Design review of a nanobody against a bacterial VOC domain-containing protein

The target was a VOC domain-containing protein from bacteria, with this sequence: MLDHLEIKTPDLARTLHFYGTLLAPIGYRLIVDSAAKGFGDGNRLDFFLVEGDASENVHFAFTAPDRPAVDAIYAIGRDAGFELDRAPALAPHIHPDYYAGYLRDPDGRLVEFVCHAPV

The starting binder was a nanobody (VHH), with this sequence: EVQVVESGGGLVQPGGSLRLSCAASGFSLNSKYNALGWYRQAPGNQHERVAIILASGNAYYPDSVKGRFTISRDNAKNTGYLQMNSLKSEDTAVYYCATIVVSYDKPAVSYWGQGTQVTVSS

Structure prediction before any mutation:
């Protein structure tokens, strides 16, 4: 299993604002607030931001509990003026209940919020 | 106990209007991270989001209903609304209210109502 992910960004403040805004609805909080910025959901500390040259060619997803959560996160990102990608929709080519929305972080990474729960 | 309950559905002719209500109890709609959405499902179709309103008061709609539907909420009554104007036969569906409740010390939780039928027929 994946234990944690660390990404580098040249603009730590802007990137922290992006993830701090979008991860709060799925229970993430900033746990480590030092040179590294570490996010955890109360069970795991698994997502880190560090200042540095931006990682390239990276895509990752966070699990949301249901479709209203995916819809809300995408709308929150739109309200905050973040760069939008594909709006929340089914991706039945993956499996029948795959429901996901996509945004781009300040460094252009494709960030996904997905749920698998049937309706 | 946390609940949301829809009301206001019914039979209406094309071009008519309905106002749906979503009464919340056991929590406050006026929480910073909360969002309220309206969804619909017609027979043989998937759920479609028709409106979402954020704690900021900003609202978003798909093209299928934009300009015809308006989502709102009254925090004093702890109630959300969907005003549906210029109704068409393709708006016939069961309409559901859902809310996302987020807090500092708990994972996000979504609450759904039981649904209310809207039928647009001559």
């Amino acid at each position: 299993m994946l234990d944690h992910l660390e990404i580098k960004t040249p603009d730590l403040a802007r990137t922290l604002h992006f993830y701090g805004t979008l991860l709060a609805p799925i229970g993430y909080r900033l746990i480590v607030d030092s040179a590294a910025k570490g996010f955890g959901d109360g069970n795991r500390l698994d997502f880190f931001l560090v200042e540095g040259d931006a990682s390239e060619n990276v895509h990752f997803a966070f699990t949301a509990p249901d479709r209203p959560a995916v819809d809300a996160i995408y709308a929150i990102g739109r309200d905050a003026g973040f760069e939008l990608d594909r709006a929340p929709a089914l991706a039945p080519h993956i499996h029948p209940d795959y429901y996901a929305g996509y945004l781009r972080d300040p460094d252009g990474r494709l960030v996904e919020f997905v749920c698998h729960a049937p309706v | 106990e946390v609940q949301v309950v829809e009301s206001g559905g019914g039979l209406v002719q094309p071009g008519g209007s309905l106002r749906l209500s979503c009464a919340a109890s056991g929590f406050s709609l006026n929480s910073k991270y909360n969002a309220l959405g309206w969804y619909r499902q017609a027979p043989g179709n998937q759920h479609e989001r028709v409106a979402i309103i954020l704690a900021s008061g900003n609202a978003y709609y798909p093209d299928s209903v934009k300009g015809r539907f308006t989502i709102s909420r009254d925090n004093a009554k702890n109630t959300g609304y969907l005003q549906m104007n210029s109704l068409k036969s393709e708006d016939t569906a069961v309409y559901y209210c859902a809310t996302i409740v987020v807090s500092y010390d708990k994972p996000a939780v979504s609450y759904w109502g039981q649904g209310t039928q809207v039928t647009v027929s001559s």

The site centred on a helical stretch of the target running from R67 to D79, flanked by loop residues such as P25, D66 and L90. In the starting design, the binder's CDR2 lay against the target from D71 to D79, its CDR3 reached target P25, R29, D66, P68 and A69, and its framework residues Y39 and R49 made polar contacts with target D71.

Residues are numbered sequentially along each chain, not by an antibody scheme, and every mutation was made in the binder. Each design was built on the best one so far, called the working design, and compared with it. All structures and binding effects described here are model predictions, not experimental findings.

The first design carried V102F in CDR3, and with this mutation the starting design was predicted to be outperformed as a binder. Valine had touched only target P25, whereas phenylalanine also reached target A72 and I76. The ring probably filled a nonpolar space between the loop and the helix, outweighing a loss of packing between binder A98 and target P68. V102F was carried forward.

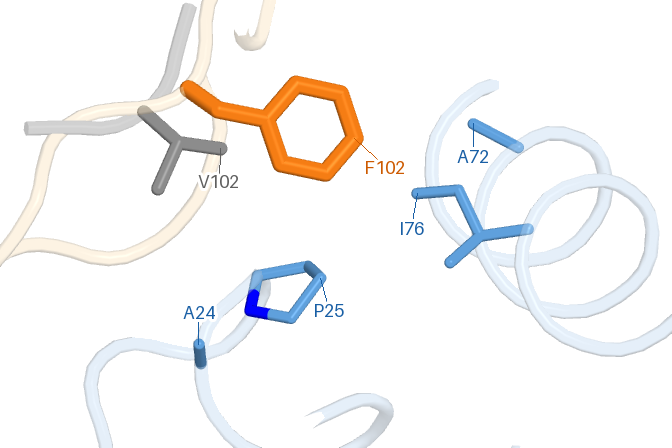
V102F beside target A24, P25, A72 and I76, with the old side chain in gray, the new one in orange and target residues in blue. Throughout, dashed lines are the polar contacts of just the one model drawn; some don't hold up in repeat predictions, and the text doesn't count them.

For Y60W in CDR2, the predicted binding outlook was neutral. Tyrosine had rested on target A75 and R78 and hydrogen-bonded to target D79. Tryptophan gave up that bond but spread onto target Y74, A87 and P88, while binder Q46 gained a hydrogen bond to target R67. The gains and the loss apparently cancelled, and Y60 stayed.

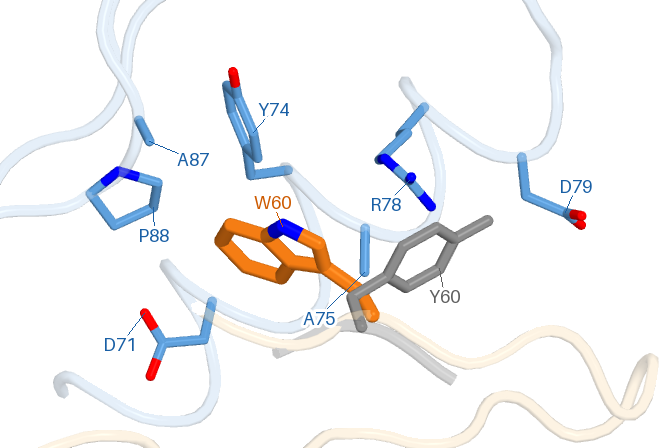
Y60W among target Y74, A75, R78, D79, A87 and P88.

Y60E was evaluated at the same position, and this design was predicted to bind more weakly than the working design. Glutamate still met target A75 and R78 and formed a salt bridge with the arginine, but the hydrogen bond to target D79 disappeared. The new charge pair may have been too little to repay losing the ring and placing an acid near that aspartate.

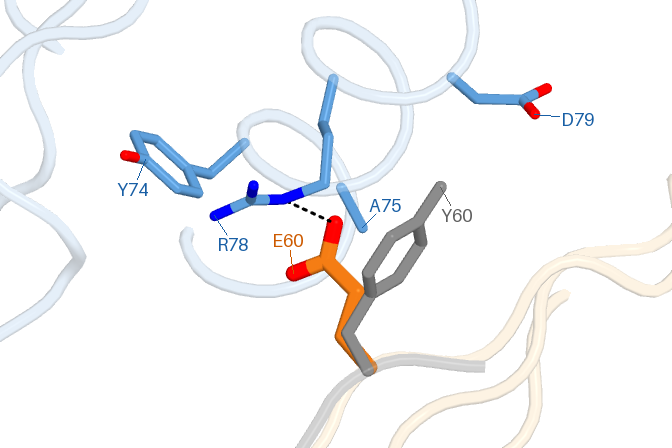
Y60E with target Y74, A75, R78 and D79.

With S110I in CDR3, the working design was expected to remain by far the better binder. Serine had hydrogen-bonded to target D66 while sitting against target P68, and the mutant could not be placed on the target with confidence. Isoleucine has no hydroxyl to offer an aspartate, and its branched bulk may also have fitted poorly.

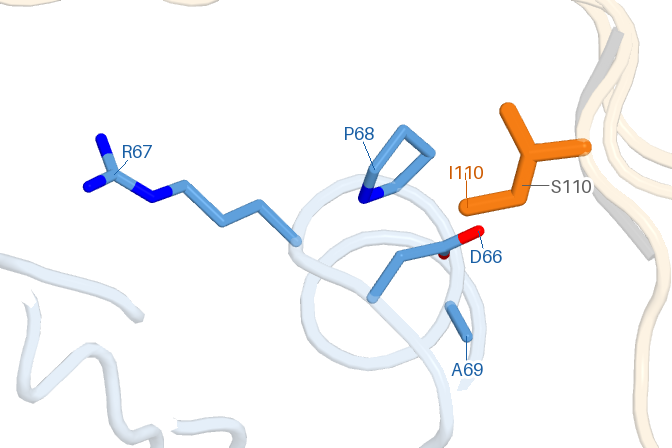
S110I overlaid on the earlier design's pose, near target D66, R67, P68 and A69.

The computed outlook for S103W, also in CDR3, was strongly negative. Serine had only grazed target A24, and with tryptophan no reliable binding arrangement emerged. So slight a contact did not explain the loss, although the large ring may have lacked room or changed the shape of the loop.

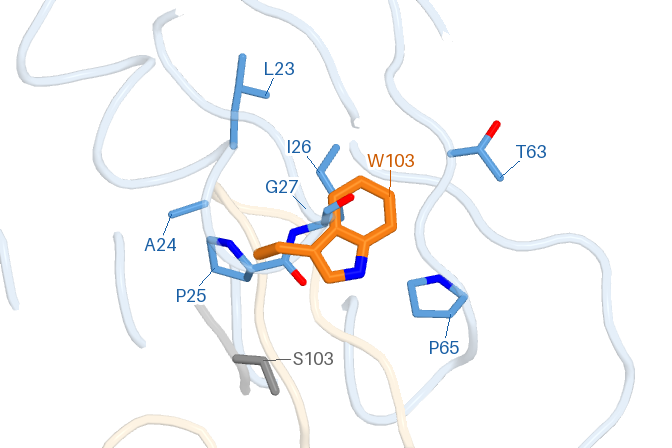
S103W overlaid on the earlier design's pose, near target L23 to G27, T63 and P65.

A98V, at the base of CDR3, gave a design predicted to bind more strongly than the working design. Alanine had been only just within reach of target P68 since the change at position 102, and valine packed against it. Binder Q46 also gained a hydrogen bond to target R67. The two extra methyl groups probably closed a small gap over the proline ring. The working design now carried V102F and A98V.

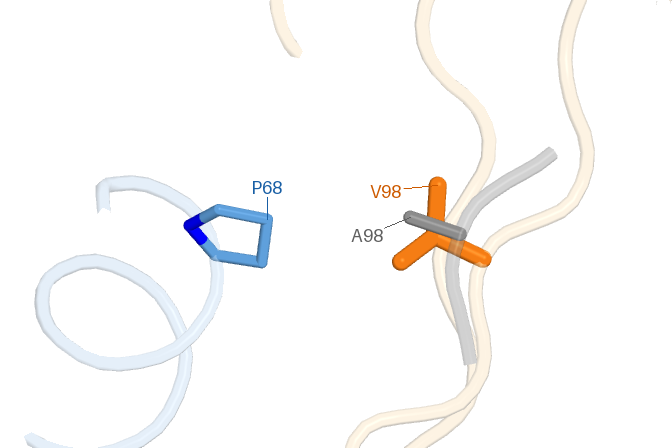
A98V next to target P68.

Introducing N58E in CDR2 left the working design the much better binder in the prediction. Asparagine had lain against target D79 and hydrogen-bonded to it, while the glutamate design had no dependable docked position. Replacing a hydrogen-bond donor with a longer, negatively charged side chain plausibly turned an attraction into a repulsion.

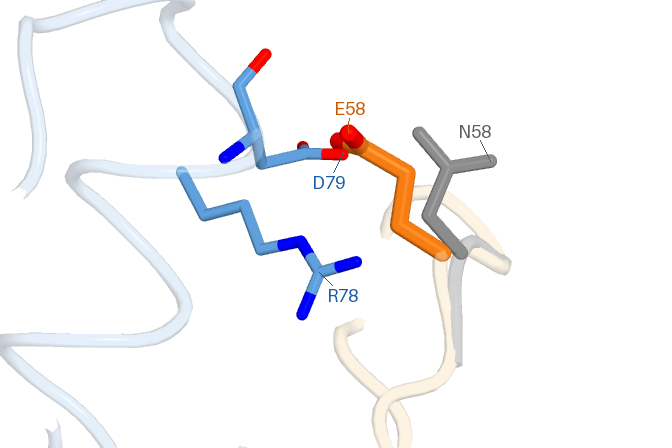
N58E overlaid on the earlier design's pose, near target R78 and D79.

For A108G in CDR3, the modelled outlook was negative. The backbone-to-backbone hydrogen bond with target P25 survived, but binder R49 lost a hydrogen bond it had been making to target Y99. The local contact did not account for the result. One possibility was that glycine made the loop more flexible and costlier to hold in place.

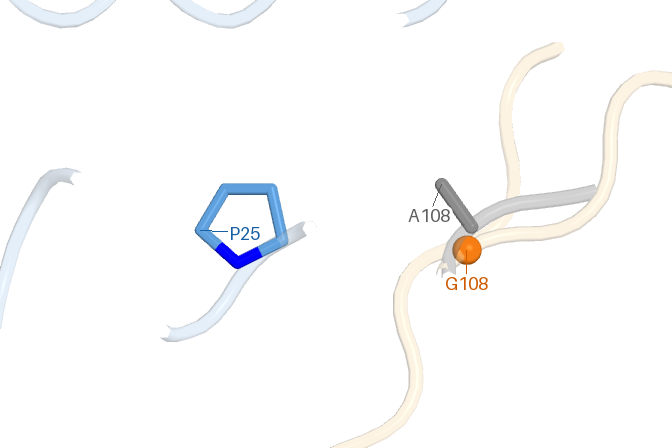
A108G next to target P25.

When S110V was evaluated in CDR3, predicted binding fell far below that of the working design. Valine packed against target D66 and P68 but could not make serine's hydrogen bond to the aspartate. The bond from binder R49 to target Y99 also went, as did the contact of binder P107 with target P65. Together with S110I, this suggested that nonpolar packing could not replace the small hydroxyl side chain here.

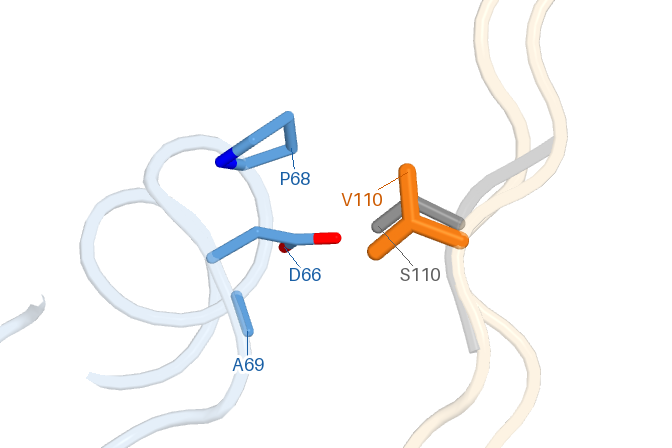
S110V with target D66, P68 and A69.

With S56Y in CDR2, the working design was expected to stay the better binder. Serine had hydrogen-bonded to target D79, whereas tyrosine found no consistent partner on the target, and binder N58 stopped packing against the same aspartate. Tyrosine also has a hydroxyl, but probably held it too far from the backbone to do the same job.

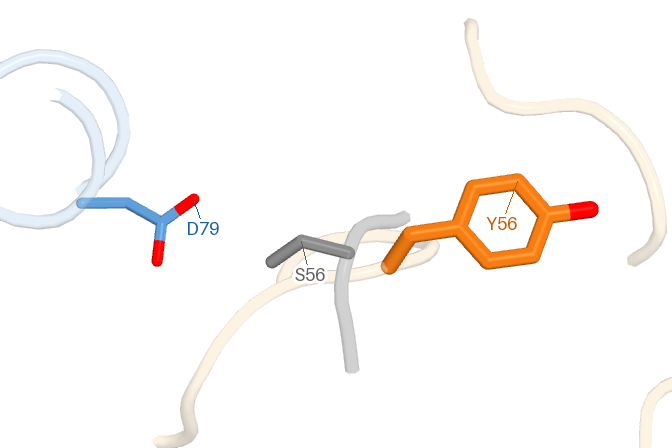
S56Y next to target D79.

The reversion F102V in CDR3 had a strongly negative predicted outlook. It removed the ring that spanned target P25, A72 and I76, and the complex could no longer be modelled with confidence. This supported the value of phenylalanine, though the contacts did not explain why valine had allowed a pose in the starting design and not alongside binder V98.

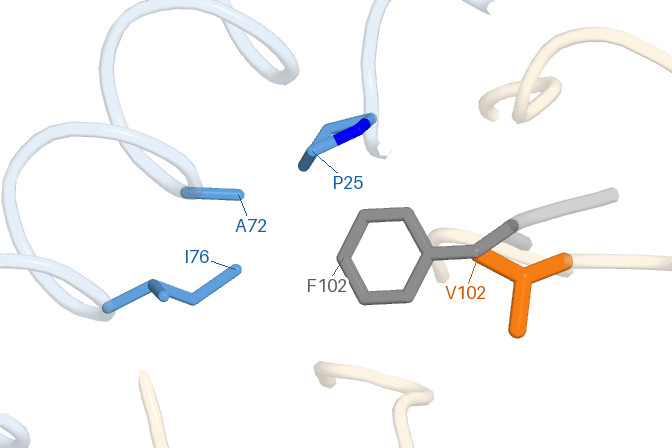
F102V overlaid on the earlier design's pose, near target P25, A72 and I76.

L54F was evaluated in CDR2 and was predicted to bind far more weakly than the working design. Leucine had fitted against target A75, I76 and D79, while the placement of the phenylalanine design was uncertain. Both side chains are hydrophobic, so the likelier problem was the size and flat shape of the ring against the helix.

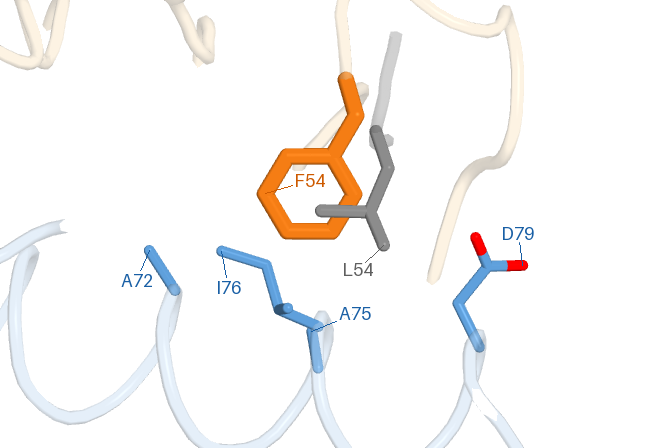
L54F with target A72, A75, I76 and D79.

With L54N at that position, the working design was again expected to be much the better binder. Asparagine only brushed target A75, I76 and D79. It is branched like leucine but polar, and presumably covered the alanine and isoleucine poorly. The two mutations together pointed to a need for both leucine's shape and its nonpolar character.

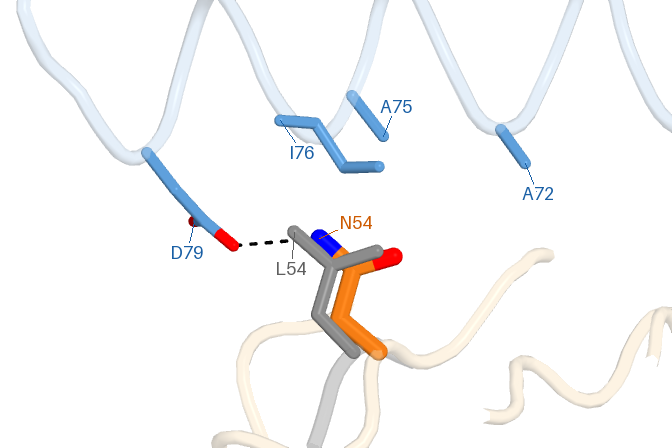
L54N with target A72, A75, I76 and D79.

The computed outlook for V98L in CDR3 was negative. Leucine still lay on target P68, but three interactions elsewhere were lost: the packing of binder Q46 on target L90, that of binder I52 on target D71, and the hydrogen bond from binder R49 to target Y99. The longer side chain may have nudged the surfaces apart, making valine the best fit of the three sizes tried.

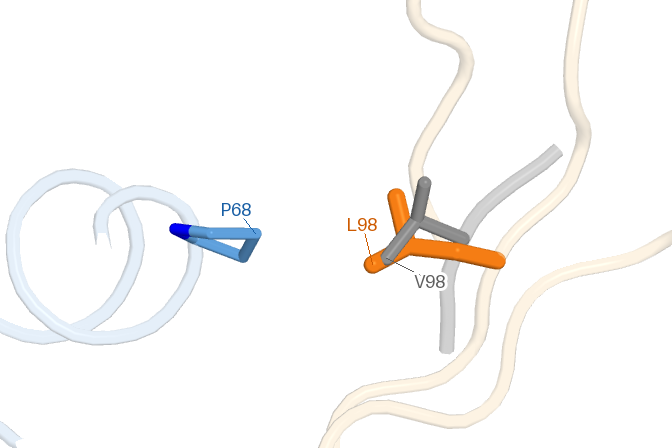
V98L next to target P68.

Evaluation of S56D in CDR2 predicted much weaker binding than for the working design. The serine that had hydrogen-bonded to target D79 was gone, and no trustworthy pose was found. Aspartate is short enough to approach the same spot, but it would normally donate no hydrogen bond, and the two carboxylates probably repelled each other.

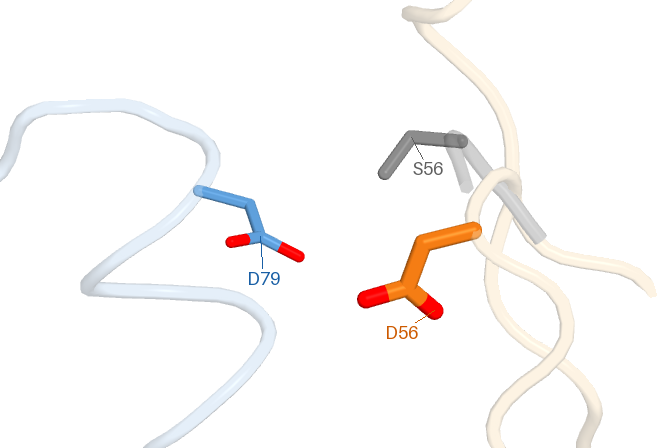
S56D next to target D79.

With Y104F in CDR3, the working design was predicted to be roughly matched as a binder. Either ring rested against target R29, which suggested that the tyrosine hydroxyl contributed little. Y104 was retained.

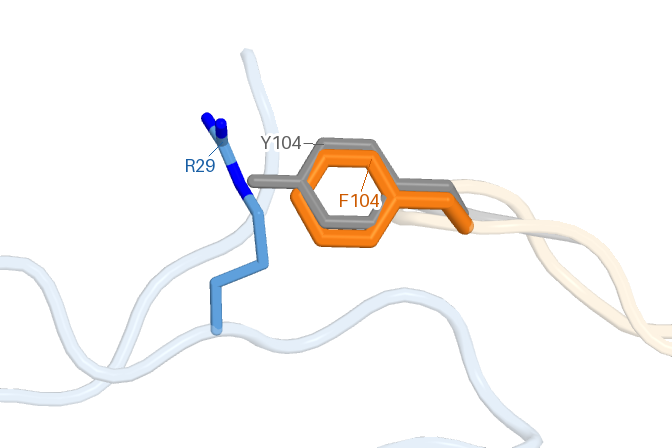
Y104F next to target R29.

For Y60R in CDR2, the modelled outlook was negative. Arginine kept contact with target A75 and R78, but lost the packing and hydrogen bond with target D79 and brought a positive charge close to target R78. Repulsion may have contributed. Since glutamate had also fallen behind while tryptophan held level, however, the missing aromatic ring was the simpler common explanation.

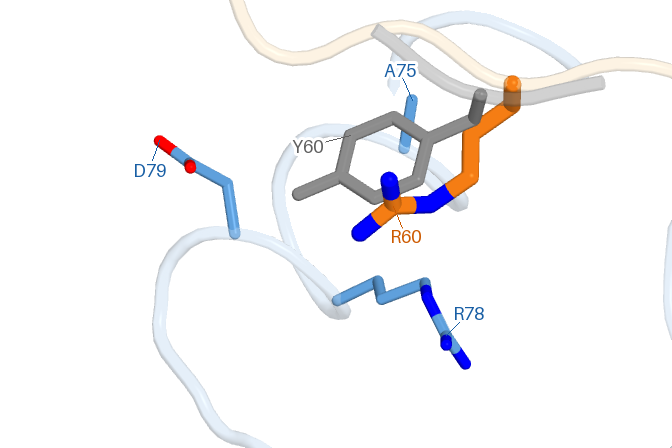
Y60R with target A75, R78 and D79.

F102S was evaluated in CDR3, and its predicted binding was far weaker than that of the working design. The mutant had no convincing position on the target. Serine was presumably too small and polar to cover target P25, A72 and I76 as phenylalanine had, in keeping with the poorer showing of valine here.

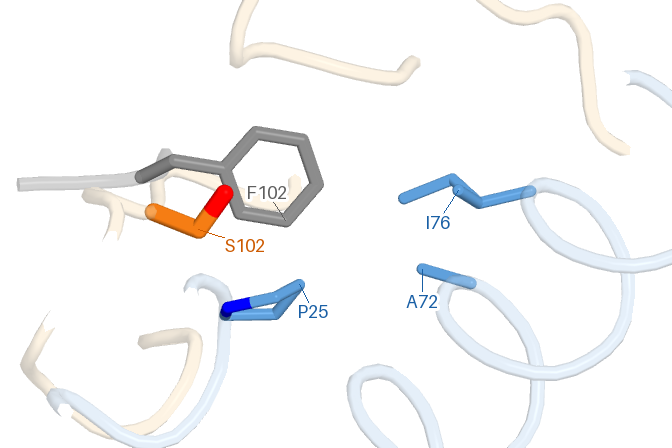
F102S overlaid on the earlier design's pose, near target P25, A72 and I76.

The best design overall carried A98V and V102F. It was predicted to bind far better than the starting design, although its interface was modelled with only moderate confidence.

Its sequence was: EVQVVESGGGLVQPGGSLRLSCAASGFSLNSKYNALGWYRQAPGNQHERVAIILASGNAYYPDSVKGRFTISRDNAKNTGYLQMNSLKSEDTAVYYCVTIVFSYDKPAVSYWGQGTQVTVSS

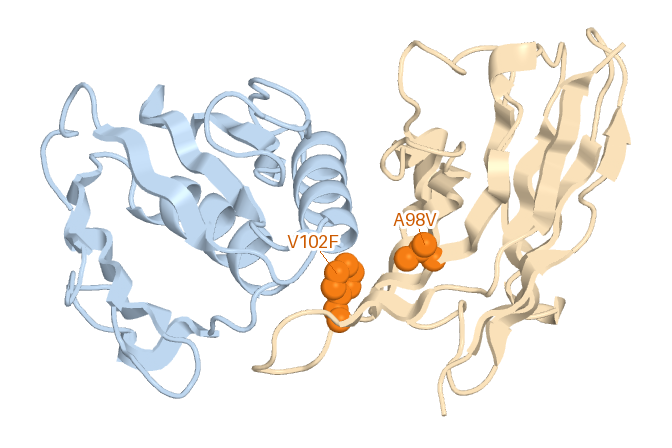
The whole final complex, with the target in pale blue, the binder in pale orange and the side chains changed by A98V and V102F as orange spheres.

The predictions favored a binder with closely fitted nonpolar side chains along the target helix: phenylalanine at 102 to span target P25, A72 and I76, valine at 98 over target P68, and leucine at 54 against target A75 and I76. They also favored small, neutral hydrogen-bond donors facing the target's aspartates, with binder S56 and N58 at target D79 and binder S110 at target D66. Binder position 60 did best with an aromatic ring, either tyrosine or tryptophan, and position 104 accepted tyrosine or phenylalanine. Binder Y39 and R49 engaged target D71 in both the starting and final designs, but were never varied.

The changes to avoid, by the same predictions, were acids facing target D79, either charge at binder position 60, branched nonpolar residues at 110, a polar residue at 54, small residues at 102 and glycine at 108. Added bulk was favored only where there seemed to be a gap to fill, and was disfavored as a ring at 54, 56 or 103 or as leucine at 98.